Designing a nanobody against a putative lumazine-binding protein from Palleronia

This site asks a binder to handle mixed charges and nonpolar surface at the same time. On the target's helices, acidic D5, E12 and D16 lie among basic R8 and R20 and nonpolar I15 and A19, while a nearby loop and strand, from S63 to I69, offer backbone groups for hydrogen bonding.

The target sequence, possibly one domain of the protein, is: MGAEDAARATLEQFIDATARRDLSLMRSLFHADAAFSGRLGQREVVGSIYPFFDHLAQNEVYSTYAARIVALSAAPGCAGARLEQRELFGATWDTFLHLRDGPEGWQITAMLSCPRA

The starting nanobody is: QVQLQESGGGLVQAGGSLRLSCAASERISDFSAVGWFRQGPGKEREFAAAIIAVGGGTYYADSVKGRFTISRDNDKNTVYLQMNSLKPDDTAVYYCAASSWYSLSLIGRPDFYEYWGQGTQVTVSS

The two are predicted to dock like this:
């Protein structure tokens, strides 16, 4: 499986974990020291990924949630992606993800969430 | 430009089988969902089956469950609909459709799908 295909599979699991609020799957997709930047509720966050996991645990994801991979760029062992996520926490988001292939397989190492108007 | 081409339709006696094929101009694995819809005489287009990229999950309308099987062959860039135990009520134009979007609840809705084939006629005689 090439880097683009592996990264795409990981992104599809991220989308599925969001849609089902599957916290166990979601945590497994991220490197333990992954970073997060973006809006959570009323606050801007720049730090670790764990506030995002808490936010997903505490907020509904409705059956109208939909997502797509807008762009994916891969190199050996690395990838960057932009996702569009609709009907999530009351907004539509551009979500940017960095991914790396490591000892435990492909994982997300950074997430940036930007709300659309 | 994404193009979808259905084949395998035709006339079959009740109780018989057909296999529909949907060939795509893009890699089938690049779509989040591929589905089959059908439109019978005087009816609305209705969902029949879909397959998603994540885990290869398959979904069926109640009216076809147990009789139809959706599958894909990435090497041939094709999605199949195996239709067994066909009934006259299965007579319809069958459409292949594809979407770049992922959704758990919208997979059965025609407006979820961005790309459509021209359709293939299936006629089930008594």
């Amino acid at each position: 499986m090439g880097a683009e295909d592996a990264a795409r599979a990981t992104l599809e699991q991220f989308i599925d974990a969001t849609a089902r609020r599957d916290l166990s799957l979601m945590r497994s997709l991220f490197h333990a020291d992954a970073a997060f930047s973006g809006r959570l509720g009323q606050r801007e966050v720049v730090g670790s990924i764990y506030p995002f996991f808490d936010h997903l645990a505490q907020n509904e994801v409705y059956s109208t949630y939909a997502a797509r991979i807008v762009a994916l760029s891969a190199a050996p062992g690395c990838a960057g992606a932009r996702l569009e996520q609709r009907e999530l926490f009351g907004a539509t988001w551009d979500t940017f993800l960095h991914l790396r292939d490591g000892p435990e397989g492909w994982q997300i190492t950074a997430m940036l969430s930007c709300p659309r108007a | 430009q994404v193009q979808l081409q259905e084949s395998g339709g035709g006339l079959v006696q009740a109780g018989g089988s057909l296999r529909l094929s949907c060939a795509a101009s893009e890699r089938i694995s690049d779509f989040s969902a591929v589905g089959w819809f059908r439109q019978g005489p005087g009816k609305e287009r209705e969902f029949a089956a879909a397959i998603i990229a994540v885990g290869g999950g398959t979904y069926y309308a109640d009216s076809v469950k147990g009789r139809f099987t959706i599958s894909r062959d990435n090497d041939k860039n094709t999605v199949y609909l195996q239709m067994n135990s066909l009934k006259p009520d299965d007579t319809a134009v069958y459409y292949c459709a594809a979407s770049s979007w992922y959704s758990l609840s919208l997979i059965g809705r025609p407006d979820f799908y961005e790309y459509w084939g021209q359709g293939t006629q299936v006629t089930v005689s008594s």

Numbering runs sequentially along each chain, without an antibody scheme. All structures and binding changes here are computed, and none is measured in the lab.

At the start, the binder's CDR3 makes most of the contacts. Its W101 lies against target A66, A67, R68, E84 and R86, its Y102 against I15 and D16, and its L104 against R20.

With R27Q and D30E in CDR1, V54I in CDR2 and S103T in CDR3, the predicted affinity for the target falls. Binder Q27 loses the salt bridge to target D5, and E30 brings its charge near target E4. I54 keeps target E12 but leaves D16, and T103 gives up a hydrogen bond to the target's Y65 backbone. Any of these could contribute, and the starting design remains the running best.

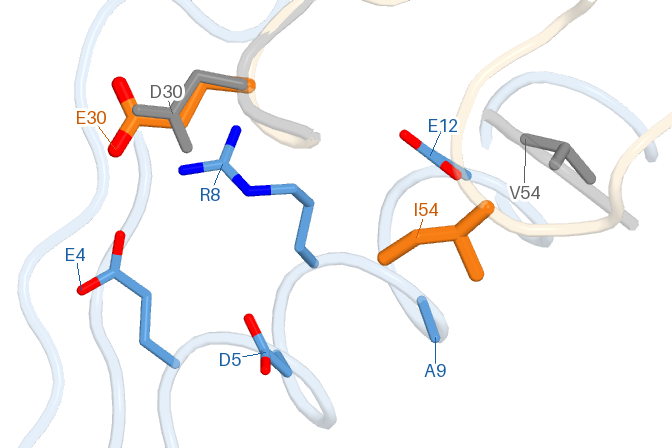
V54I and D30E near target E4, R8 and E12, with the old binder laid onto the new pose, old side chains gray, new ones orange and target residues blue. Only one of the repeated predictions is pictured each time, with dashes for its possible hydrogen bonds; the text counts only contacts that most of the models share.

Judged against the running best, S32L in CDR1 confers improved predicted binding. The serine has no stable contact, whereas leucine rests on target E12, probably against the nonpolar stem of the glutamate. Elsewhere, binder Y59 gains a hydrogen bond to target R20 and Y102 reaches A19, although S103 loses its bond to the Y65 backbone. S32L is carried forward.

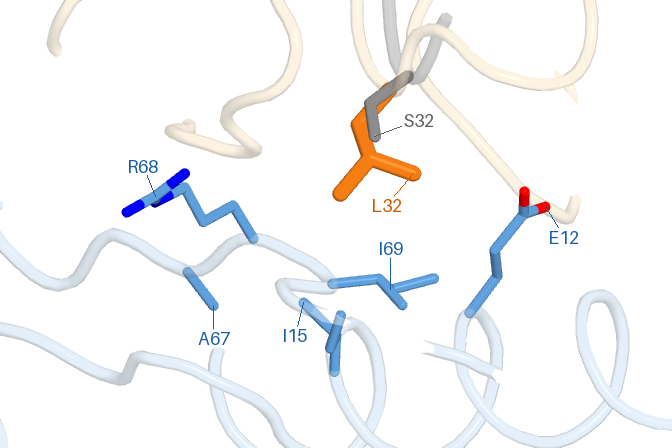
S32L with target E12, I15 and R68.

Within the binder, V54L with Y102E in CDR3 sharply decreases the computed affinity. Binder L54 trades target E12, Q13 and D16 for A9. E102 keeps contact with target I15 and the backbone hydrogen bond to A67, but loses A19 and the hydrogen bond to D16. Placing a carboxylate beside that aspartate is a plausible cause, though the substitutions are not separated here.

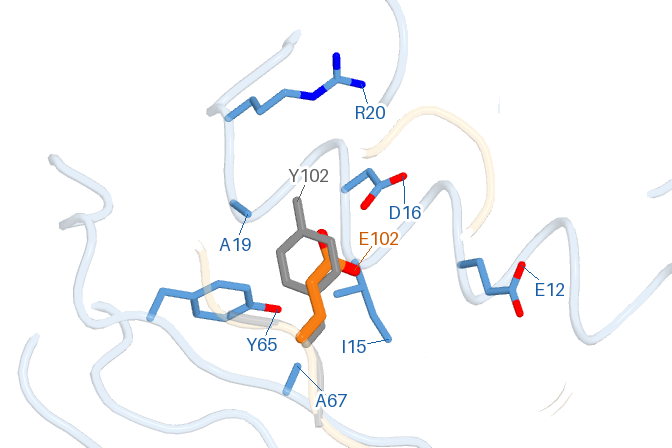
Y102E with target I15, D16, A19 and A67.

In the V54K and S103K mutant, the modelled interaction is weakened. Binder K54 makes a backbone hydrogen bond to target E12 but loses the valine's packing, and K103 settles against target A66. Neither lysine forms a salt bridge, so positive charge near an acidic surface is evidently not enough by itself.

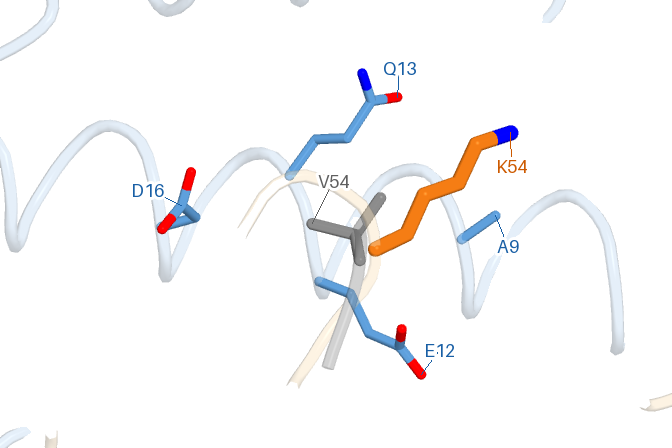
V54K with target E12, Q13 and D16.

Against the running best, Y102L likely loses on predicted binding, by a wide margin. Leucine retains target I15 and the backbone bond to A67, but no longer touches D16 or A19. Since it is uncharged, repulsion cannot be the explanation. The tyrosine's reach and its hydrogen bond to D16 appear to matter.

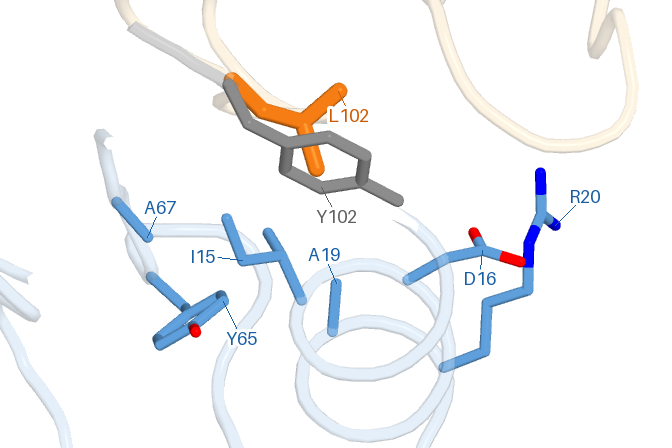
Y102L with target I15, D16 and A19.

With L32Y and Y102L, the modelled association seems to deteriorate severely. The complex cannot be placed reliably, so there are no new contacts to interpret. Y102L is already costly alone, which leaves the effect of tyrosine at binder position 32 unknown.

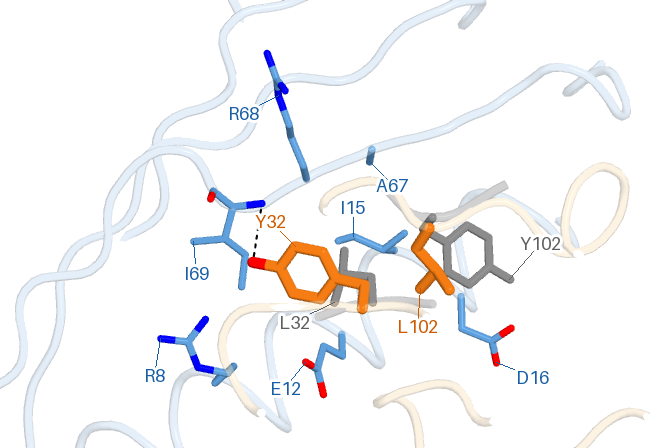
Y102L and L32Y with target E12, I15 and D16.

With R27Y in CDR1 and I52V in CDR2, the predicted affinity drops. Binder Y27 cannot replace the salt bridge to target D5, and V52 loses only a marginal contact with target R20. The salt bridge is the likelier loss, in keeping with the mutant containing R27Q, but neither mutant isolates it.

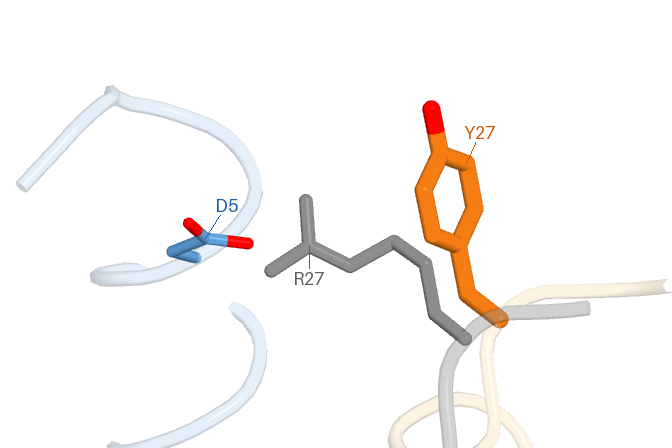
R27Y with target D5.

Judged against the running best, Y102D confers greatly diminished binding in the model. The backbone bond to target A67 survives, but the short acidic side chain loses I15, D16 and A19, and binder Y59 lets go of target R20. Every replacement at 102 keeps the backbone bond, which points to the tyrosine side chain as the missing ingredient.

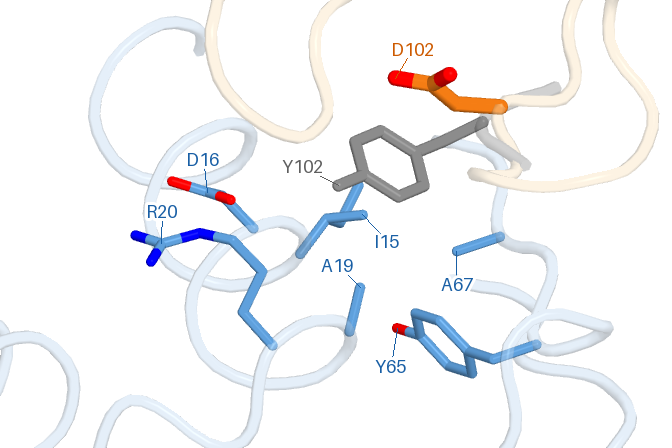
Y102D with target I15, D16, A19 and A67.

The combination of D30F and S103T decreases the binder's predicted affinity. In the running best, binder D30 forms a salt bridge with target R8, which phenylalanine only grazes. T103, like the serine, merely brushes target S63 and Y65, and it loses a faint contact with A66. The cost cannot be assigned to either substitution.

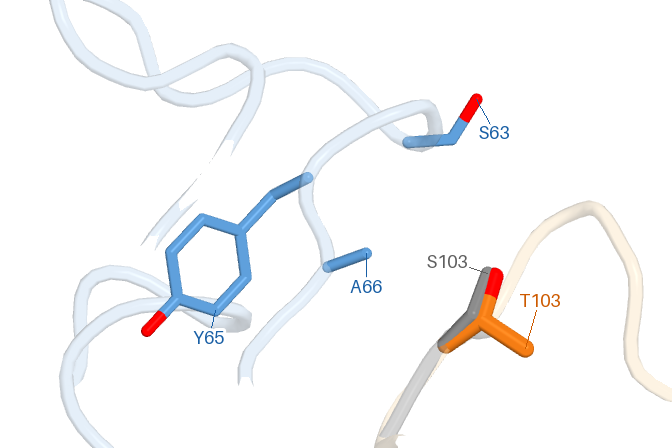
S103T with target S63, Y65 and A66.

In the D30E mutant, the computed interaction is about preserved. The longer binder side chain loses the salt bridge to target R8 and approaches the like charge of E4. That bridge therefore seems to contribute little, and D30 stays in the running best.

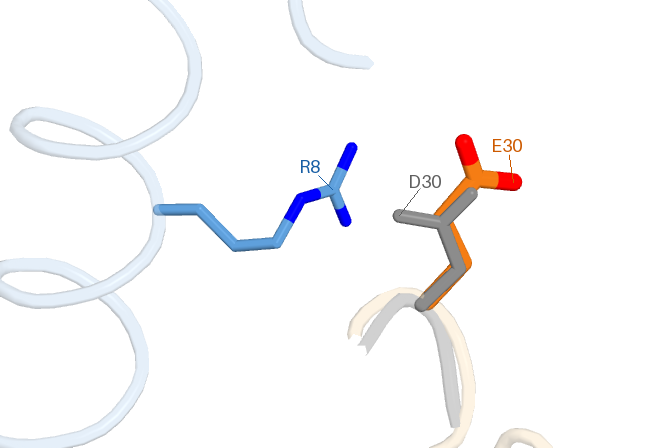
D30E with target R8.

Against the running best, S105D in CDR3 likely ties on predicted binding. Aspartate still lies against target S63 but drops the serine's hydrogen bond to its backbone, so this bond appears dispensable. The substitution is not kept.

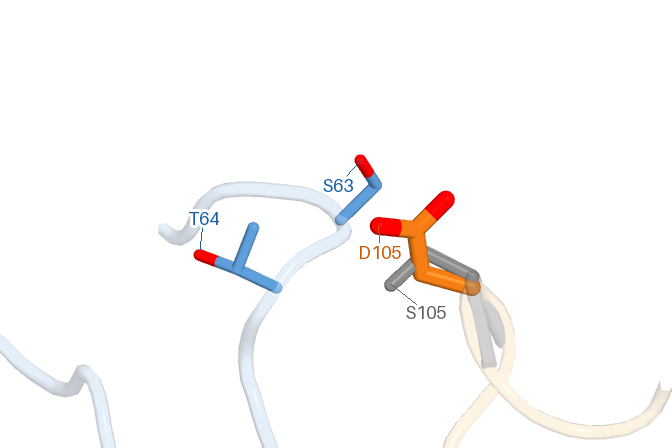
S105D with target S63 and T64.

With S100D in CDR3, the modelled association seems to hold. Serine and aspartate both only skim target A67, R68 and I69, and the new charge forms no salt bridge with R68. The running best is unchanged.

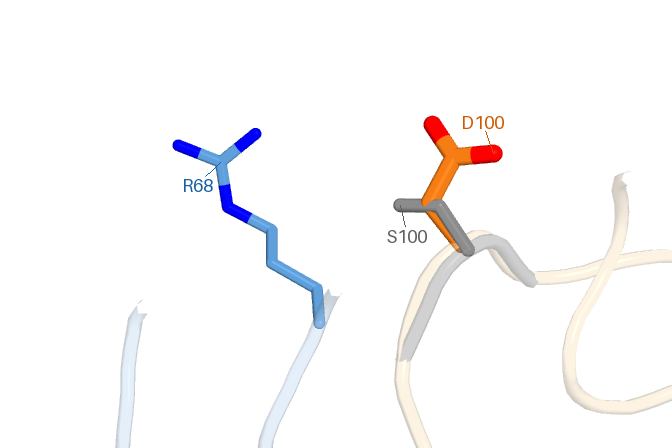
S100D with target R68.

With D30S, A53S in CDR2, V54A and S105T, the predicted affinity stays about where it was. Binder S30 loses the bridge to target R8, S53 moves into contact with E12, and A54 keeps E12 while leaving Q13 and D16. T105 reproduces the serine's contacts with target S63. Small gains and losses may cancel, and this mutant is not carried forward.

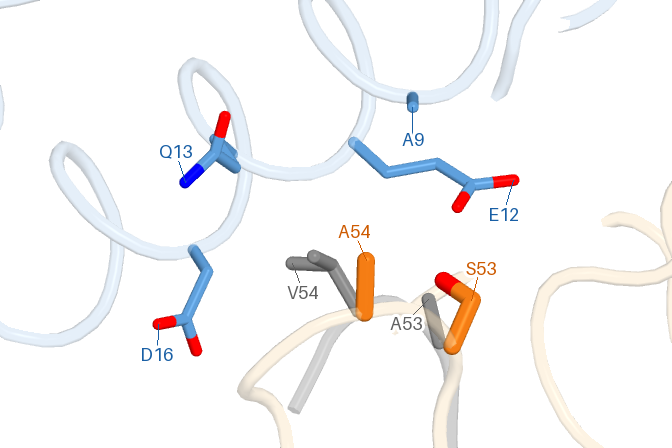
V54A and A53S with target E12, Q13 and D16.

Judged against the running best, D30N confers no clear change in computed binding. The neutral amide keeps only a faint contact with target R8, further evidence that the binder can spare this salt bridge. The running best still keeps D30.

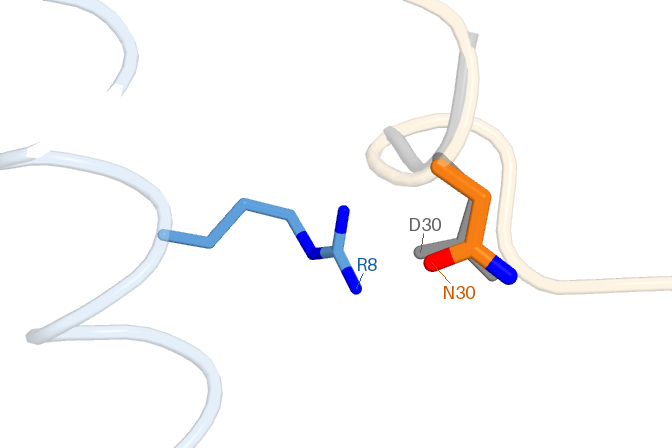
D30N with target R8.

Within CDR2, V54A with G55R increases the predicted affinity. Binder G55 has no stable contact, whereas arginine forms salt bridges with target D16 and D22 and a backbone hydrogen bond to R20. These apparently outweigh its closeness to the positive charge of R20 and the loss of binder Y59's bond to that residue. A54 still packs against target E12 and D16. Arginine is the likely contributor, though it is not tested alone, and both substitutions are carried forward.

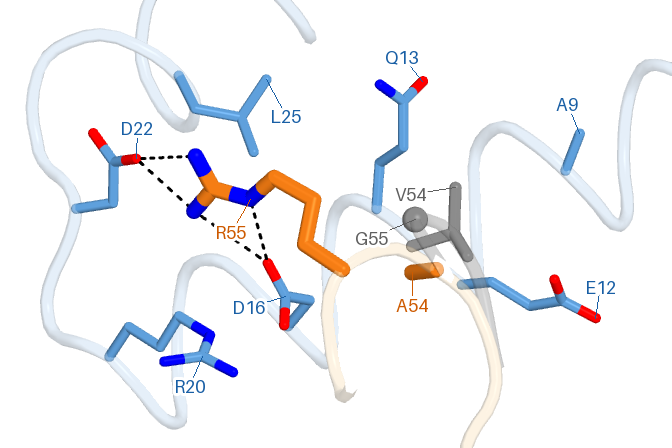
V54A and G55R with target E12, D16, R20 and D22.

In the mutant combining Y59E in CDR2 with S100Y, S105T and G108L in CDR3, the modelled interaction is strengthened. Binder E59 and L108 make no stable target contact, Y100 skims target A67 to I69 as serine does, and T105 keeps the hydrogen bond to the S63 backbone. The visible gain is indirect, with binder L104 now reaching target A19. The contacts do not explain the result well, and all four substitutions enter the running best together.

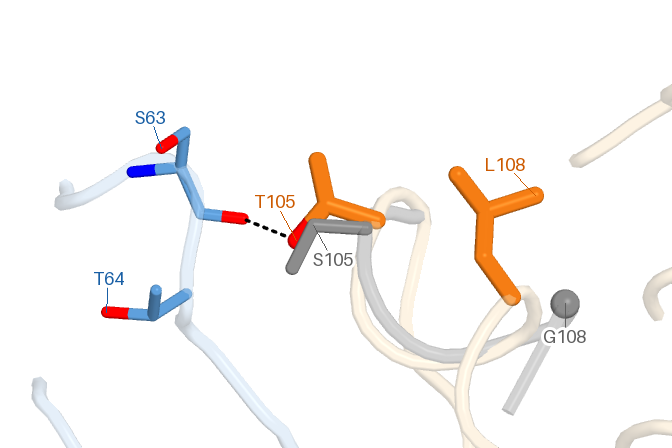
S105T and G108L with target S63 and T64.

Against that design, T105E likely ties on predicted binding. Glutamate hydrogen bonds to target S63, with a backbone-to-backbone bond as well, and binder S103 regains target Y65 and A66. Binder R55, however, loses its backbone bond to target R20. The changes may offset one another, and T105 stays.

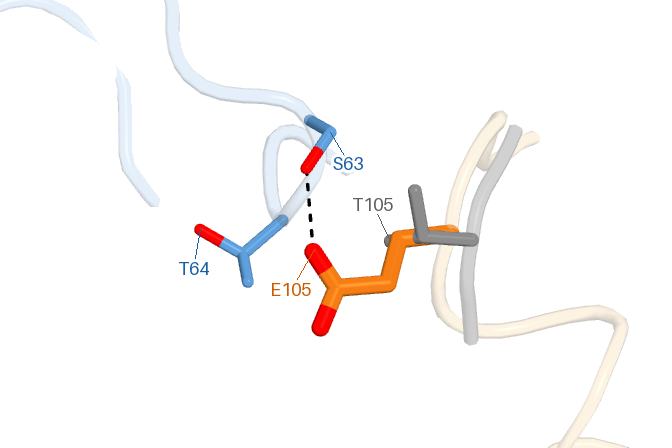
T105E with target S63 and T64.

The best design overall carries S32L, V54A, G55R, Y59E, S100Y, S105T and G108L. It is predicted to bind far better than the start, with a confidently modelled interface.

Its sequence is: QVQLQESGGGLVQAGGSLRLSCAASERISDFLAVGWFRQGPGKEREFAAAIIAARGGTEYADSVKGRFTISRDNDKNTVYLQMNSLKPDDTAVYYCAASYWYSLTLILRPDFYEYWGQGTQVTVSS

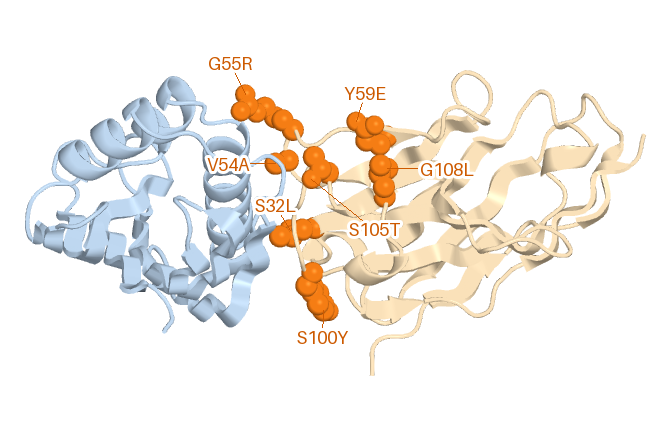
The whole final complex, with the target pale blue, the binder pale orange and side chains that differ from the start as orange spheres.

The predictions favor tyrosine at binder position 102 above all, spanning target I15 and A19 and hydrogen bonding to D16. Leucine and acidic residues are to be avoided there. Binder W101 on the target's strands and L104 on A19 and R20 complete the CDR3 core, though neither is varied. The predictions also favor leucine at 32 against target E12 and, alongside alanine at 54, arginine at 55 reaching D16 and D22.

With less certainty, they favor keeping binder R27 opposite target D5, keeping S103, and avoiding side chains larger than valine at 54, since changes of these kinds occur only in combinations predicted to bind worse. Binder positions 30, 100 and 105 tolerate several polar or acidic residues, and a charge there brings no clear predicted benefit.